# Designing a nanobody against SpoVG

The target is the bacterial putative septation protein SpoVG: MEVTDVRVRKILTEGKMKAIVSVTLDNSFVIHDVKVVEGQNGLFVAMPSRKTPDGEYRDIAHPITASARELIQTAVLQAYAEAT

The starting nanobody, numbered sequentially along its chain: ELQLVESGGGLVQAGGSLTVSCAASGFTLSDYYVGWSRQAPGKERELVAYILYDGYTNYEDTVKGRFTISRDNAKNTLYLQMNSLKPEDTAMYYCARLLSKNLEPLYWGQGTQVTVSG

Co-folded model of the target and the binder:
């Protein structure tokens, strides 16, 4: 699996959410609403999620291996750094 | 009923090692973002380490290389192995379930005390 494109859709200047991005995998699949969020331990790449009735959030698209998460996070954070 | 029960805290000498555990019931740990927070006397609670359901781990800078978070899915138990302990690691350690959108703690247990002397 390869990240073949990252598009920074919006950069936010206030609050903990810093950017909204789209990630394309293998020139074949796009994931929208991936977010760059400032967390306690630095920047965190949040997967797209839906709000549940109990006030939690559940990821609707997400990696299932640590290496896949690392690949996506590295690509997203690099694109965010280049756009800022 | 959702429960998180921490255990394994105690008194340890500086430079020593300790593992704390968190038994979860009422939910499956591997379906959620989970981690360890700590609170030292007079300080705010801080997220120390977390593990995501894909096995990705992250650590606060001052514990990186010394602490290891892990999860045993068969036992539904979260662990924090702490090596090279320092007096500044003295705190109440809490197991937490974290919101996926921002890593904020949603639920946590009563905590287990770790005291590092020397």

All structures and binding effects here are inferred by computation, not observed in experiments.

## Y56K/Y59V/L103Q

Is Y56K/Y59V/L103Q an upgrade over the starting sequence? No, it is a large predicted downgrade, with no reliable pose. Binder Y56 originally lies against target A66, R69 and Q73, hydrogen-bonding to the last. Binder L103 rests on target F44, while binder Y59 only grazes target N41. Lost packing is a plausible cause, but no change is isolated.

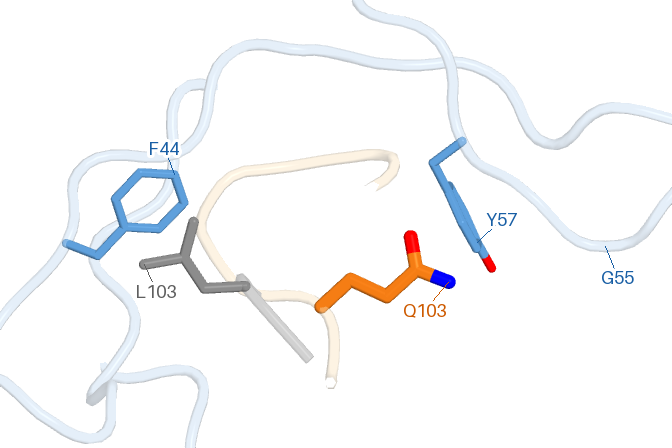
L103Q overlaid on the earlier pose near target F44, G55 and Y57, with the old side chain gray, the new orange and target residues blue. Each close-up shows one of several predicted models, with close polar atoms joined by dashes; the text follows the consensus of the predictions, so the two can differ.

## Y32D/L52Q/R97Y

Is Y32D/L52Q/R97Y likely to gain or lose affinity? It is likely to lose a great deal, and cannot be placed confidently. In the parent sequence, Y32 and L52 lean on target R58 and R69 respectively, and binder R97 forms a salt bridge with target E56. Losing either the packing or the charge pair could be responsible.

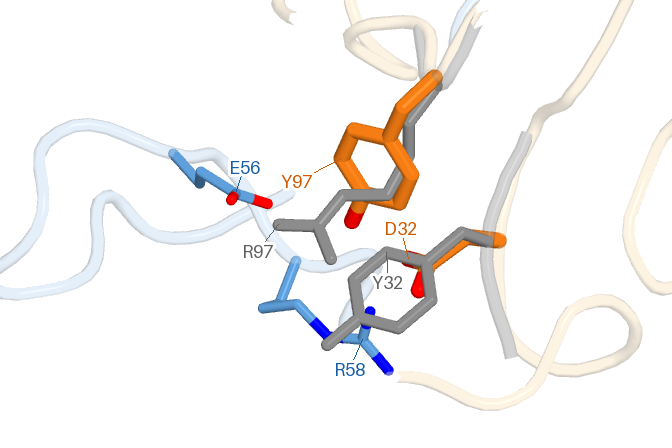
Y32D and R97Y overlaid on the earlier pose, with target E56 and R58.

## L103H

Is binding preserved, improved or reduced following L103H? Predicted binding is sharply reduced, and the pose becomes uncertain. Binder L103 sits against target F44, whose nonpolar ring probably suits leucine better than the more polar histidine. The starting design remains the parent sequence.

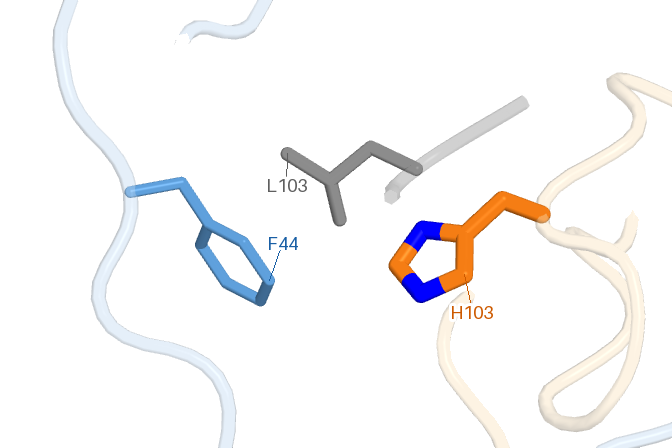
L103H overlaid on the earlier pose beside target F44.

## D54E/S100E/E104D

Is D54E/S100E/E104D an upgrade? Yes, it is a predicted upgrade and becomes the parent sequence. Binder S100 hydrogen-bonds to target D59 and the Y57 backbone. Glutamate instead makes a salt bridge with target R58 and bonds to the D59 backbone, which may outweigh sitting near that residue's negative charge. Binder E54 keeps the salt bridge to target R69 but loses the backbone hydrogen bond with A66. Binder position 104 makes no lasting contact either way.

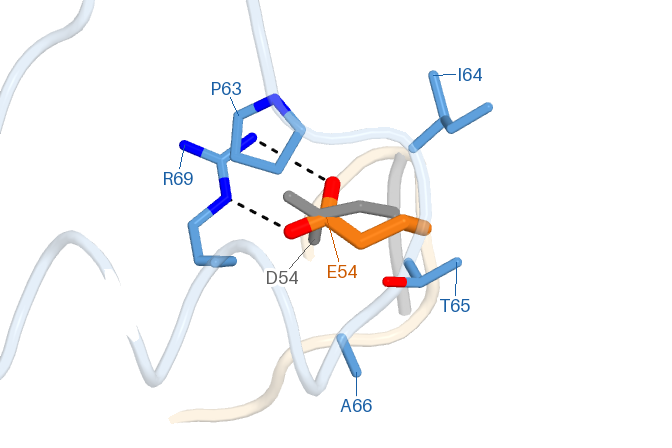
D54E among target P63, I64, T65, A66 and R69.

## K101R

Is K101R likely to gain or lose affinity? Likely neither, so the parent sequence stays. Lysine and arginine, both long and positive, lie against target Y57 alike. A backbone hydrogen bond from binder R45 to target Q40 disappears at no apparent cost.

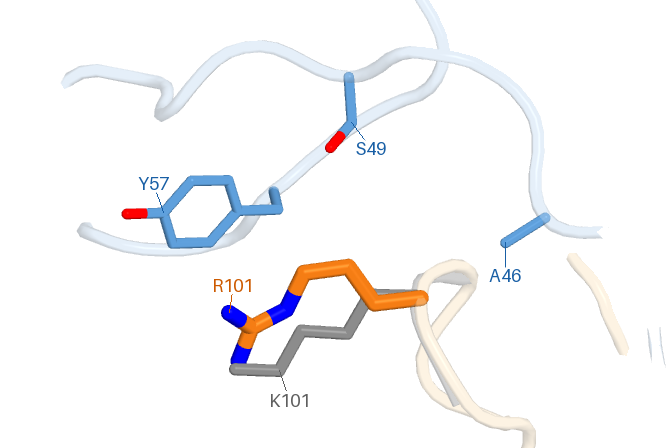
K101R with target A46, S49 and Y57.

## Y33L/L106K/Y107R

Is binding preserved, improved or reduced following Y33L/L106K/Y107R? Modelled binding is greatly reduced, leaving no dependable pose. Binder Y33 touches target F44 and hydrogen-bonds to D59 and R69, bonds a leucine side chain cannot make. Binder L106 contacts target E56, which binder Y107 just brushes. Positive charges near that acid do not rescue the combination.

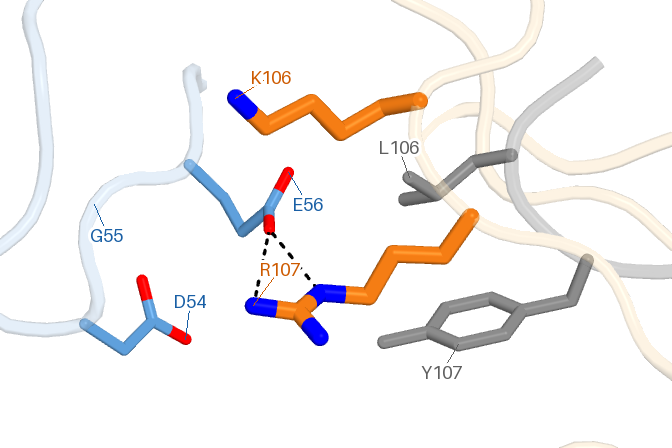
L106K and Y107R with target D54, G55 and E56.

## Y59L

Is Y59L an upgrade? No, it is a predicted sideways move and is not kept. Either side chain only skims target N41, suggesting that the aromatic ring contributes little here.

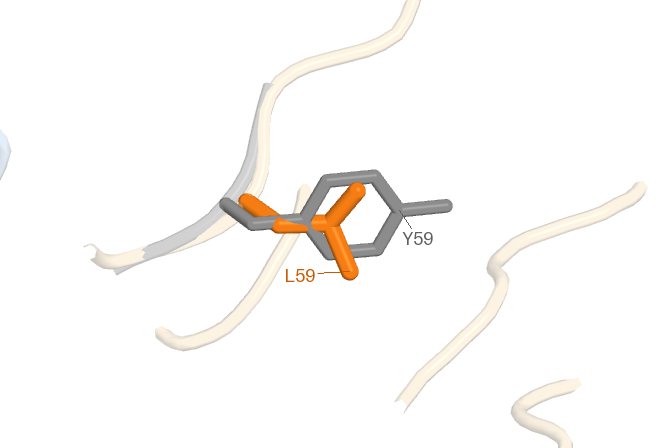
Y59L, with no target residue close enough to draw.

## E54D

Is E54D likely to gain or lose affinity? It is likely to gain, and joins the parent sequence. Both acids pair with target R69 and nestle against I64 and T65, but the shorter aspartate restores the backbone-to-backbone hydrogen bond with target A66, probably through a closer fit. The earlier gain therefore seems to come from S100E, E104D or both.

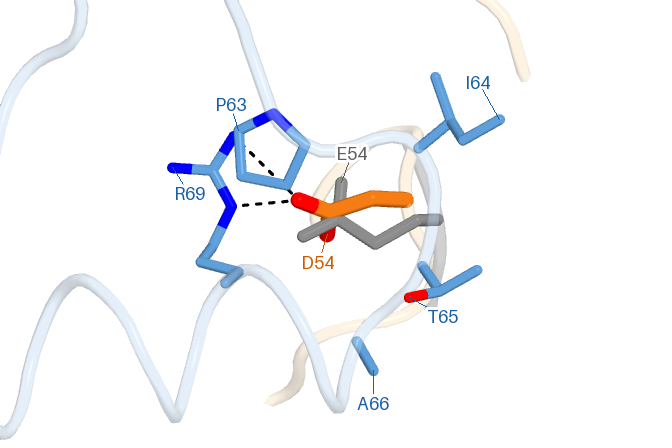
E54D among target P63, I64, T65, A66 and R69.

## K101R/N102D/L103V

Is binding preserved, improved or reduced following K101R/N102D/L103V? It is expected to fall steeply, and no convincing pose emerges. Binder K101 and N102 make only glancing contact around target V37, whereas binder L103 packs against target F44. Valine may be too short to reach that ring, though the other changes could share the blame.

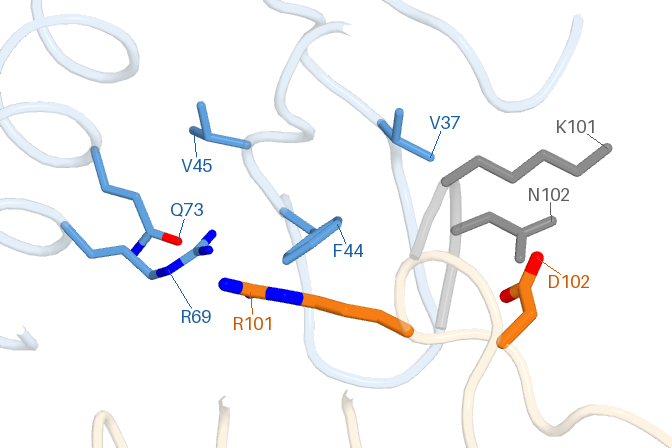
K101R and N102D overlaid on the earlier pose, with target residues including V37 and F44.

## K101R with D54 restored

Is K101R alone an upgrade over this parent sequence? No, it is a predicted downgrade. Lysine grazes target V37, F44 and A46, while arginine settles against target Y57. These contacts do not explain why a previously neutral change now hurts.

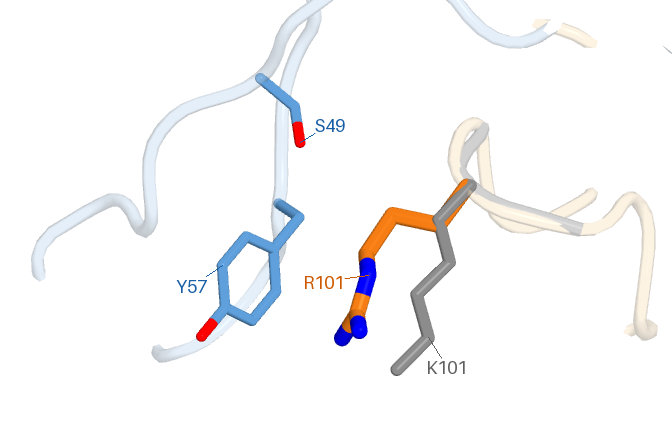
K101R with target S49 and Y57.

## D31G/N58R/N102D

Is D31G/N58R/N102D likely to gain or lose affinity? Affinity probably holds, and the parent sequence stays. Binder G31 retains the backbone hydrogen bond to target R58. Binder position 58 goes from brushing target N41 to bonding with the N41 and L43 backbones, and binder D102 and D104 form salt bridges with target K16. The cost of shedding water may cancel these polar gains.

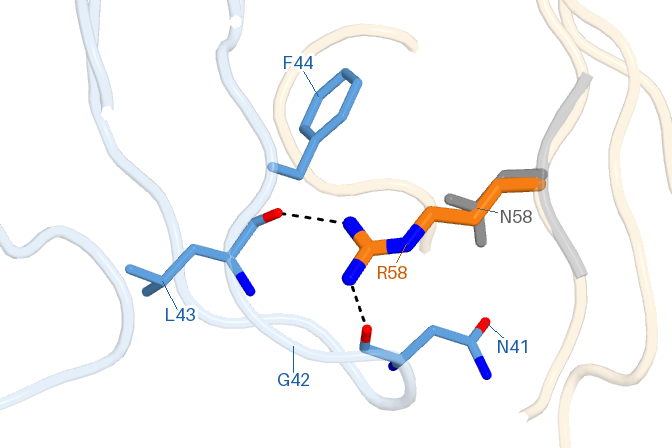
N58R with target N41, G42, L43 and F44.

## Y32P/Y53R/G55Y

Is binding preserved, improved or reduced following Y32P/Y53R/G55Y? Predicted binding is reduced. Binder P32 gives up the packing against target R58. Binder R53 loses tyrosine's hydrogen bond to target D59 and brings a like charge near target R58. Binder Y55 adds packing along target P63 to T65 and R69, apparently too little to compensate.

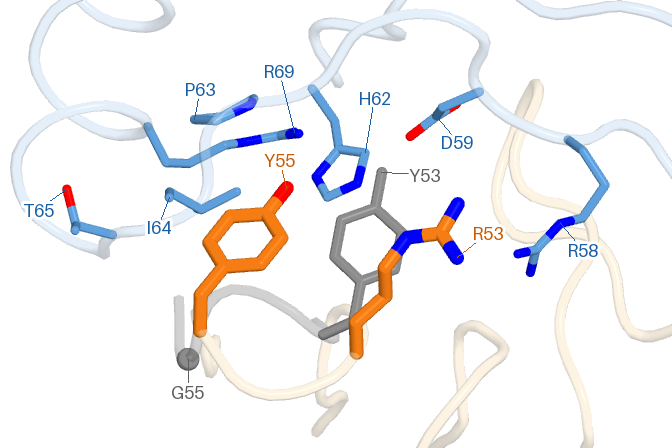
Y53R and G55Y with target residues including R58, D59, H62 and I64.

## Y32H

Is Y32H an upgrade? No, it is a severe computed downgrade, without a trustworthy pose. Binder Y32 lies against target R58. Tyrosine's larger, electron-rich ring probably partners that positive side chain better than histidine does.

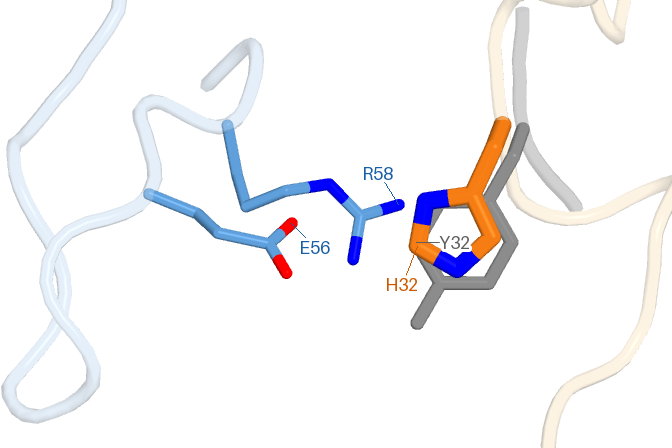
Y32H with target E56 and R58.

## D31G/L99D/K101R

Is D31G/L99D/K101R likely to gain or lose affinity? It is likely to gain, and becomes the parent sequence. Binder G31 keeps its backbone bond to target R58, binder R101 meets target Y57, and binder Y107 gains a hydrogen bond to target E56. Binder position 99 has no stable contact before or after. Since K101R alone has not helped, the other changes or the combination presumably matter, perhaps by shaping the loops.

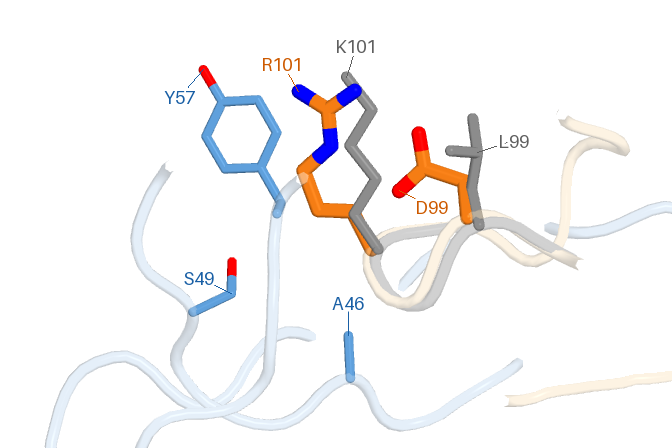
K101R and L99D with target A46, S49 and Y57.

## D54E/E100S/N102D

Is binding preserved, improved or reduced following D54E/E100S/N102D? Modelled binding is greatly reduced. Binder E54 loses the backbone bond with target A66, and binder S100 gives up the salt bridge to target R58. These losses seem to outweigh new salt bridges from binder D102 and D104 to target K16.

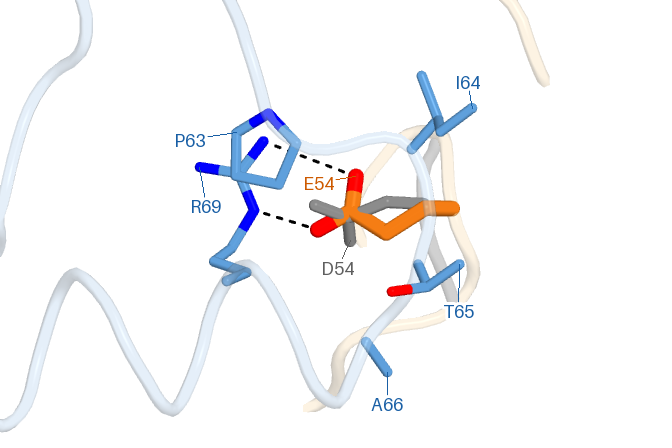
D54E beside target P63 to A66 and R69.

## D54S/G55V/R97T

Is D54S/G55V/R97T an upgrade? No, it is a large predicted downgrade. Binder S54 and T97 disengage, removing salt bridges to target R69 and E56. Binder Y32 and Y53 also lose hydrogen bonds to target R58 and D59. New contact between binder V55 and target T65 appears a poor exchange.

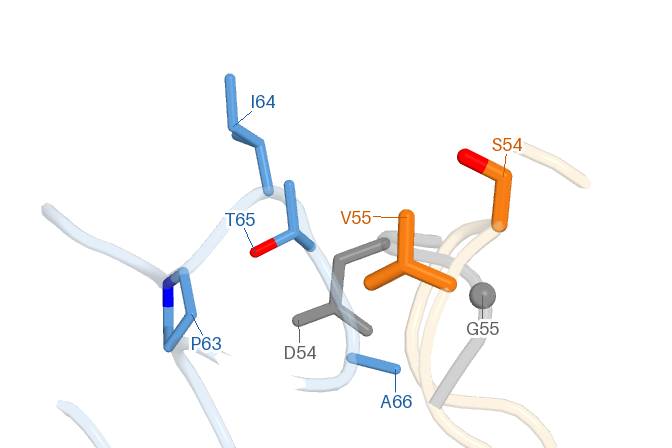
D54S and G55V near target P63 to A66, with the old binder overlaid on the new pose.

## D54E/Y56F/R101W

Is D54E/Y56F/R101W likely to gain or lose affinity? It is likely to lose heavily. Binder E54 again lacks the backbone bond with target A66. Binder F56 keeps its packing but has no hydroxyl to bond with target Q73. Binder W101 spreads across target M17, V37 and Y57, but whether that bulk helps or harms cannot be separated out.

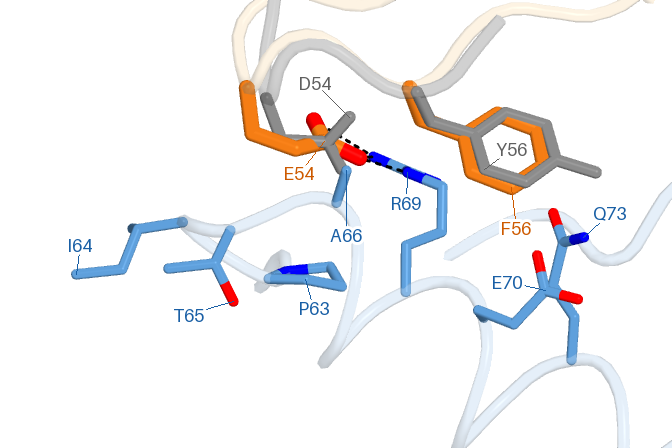
D54E and Y56F with target residues including A66, R69, E70 and Q73.

## Y32H/D54L/G55K

Is binding preserved, improved or reduced following Y32H/D54L/G55K? It is predicted to be reduced. Binder H32 scarcely reaches target R58, and binder K55 finds no steady partner. Binder L54 touches target I64 but loses the bonds to A66 and R69. The contacts do not explain why the drop is milder than for Y32H alone in an earlier parent sequence.

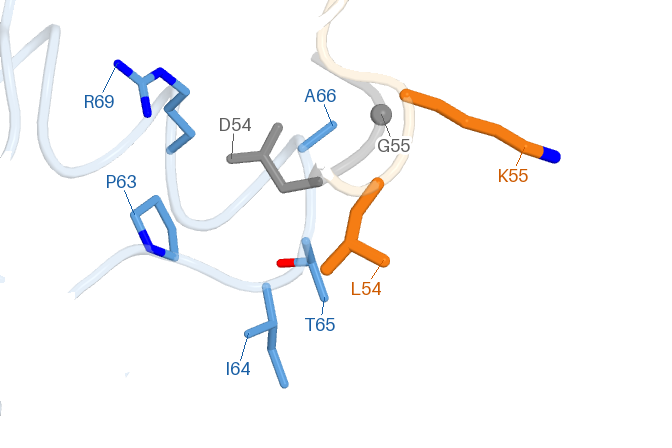
D54L and G55K with target P63 to A66 and R69.

## N102D

Is N102D an upgrade? No, it is a predicted sideways move and is not kept. Asparagine lightly touches target V37 and F44, while aspartate forms a salt bridge with target K16, as does binder D104. Pairing with this lysine seems to bring little net benefit.

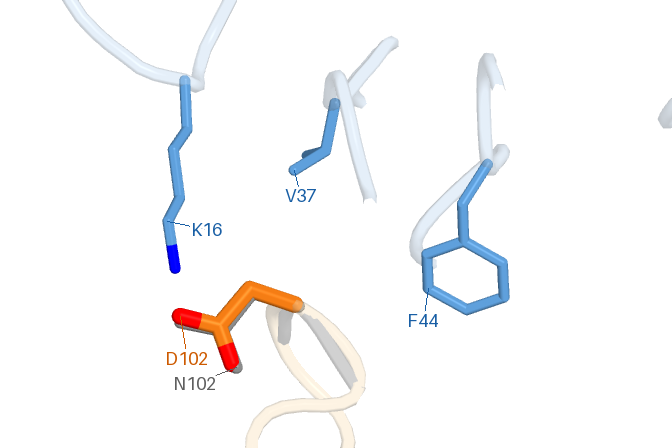
N102D with target K16, V37 and F44.

## What SpoVG wants from a binder

The best design carries D31G/L99D/S100E/K101R/E104D and is predicted to bind far better than the start, with a confidently modelled interface: ELQLVESGGGLVQAGGSLTVSCAASGFTLSGYYVGWSRQAPGKERELVAYILYDGYTNYEDTVKGRFTISRDNAKNTLYLQMNSLKPEDTAMYYCARLDERNLDPLYWGQGTQVTVSG

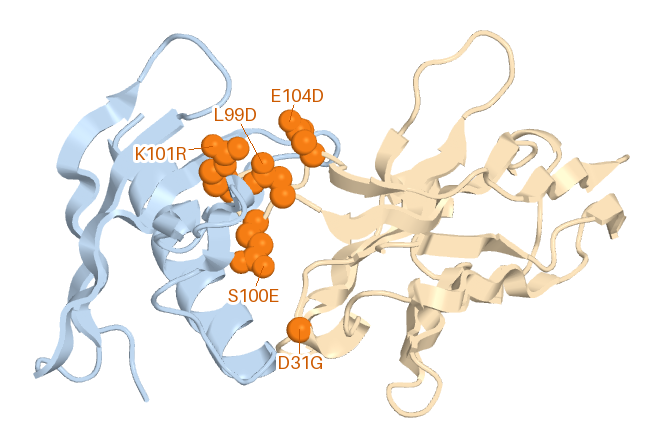
The final complex, with the target pale blue, the binder pale orange and side chains that differ from the start as orange spheres.

Single changes give the clearest evidence. The predictions favor tyrosine at binder position 32 against target R58, leucine at binder 103 against target F44, and aspartate at binder 54, pairing with target R69 while its backbone bonds to A66.

Combined changes support, less directly, binder E100 opposite target R58 and binder R97 opposite target E56. They also favor tyrosines at binder 33 and 53 for hydrogen bonds to target D59, and at binder 56 for packing along the target helix and bonding to Q73. D31G/L99D/K101R is supported only as a set.

The predictions argue against histidine at binder 32 or 103, lengthening or removing the acid at binder 54 and, more tentatively, positive charge beside target R58. Extra contacts with target K16 or N41 bring no evident gain in computed affinity.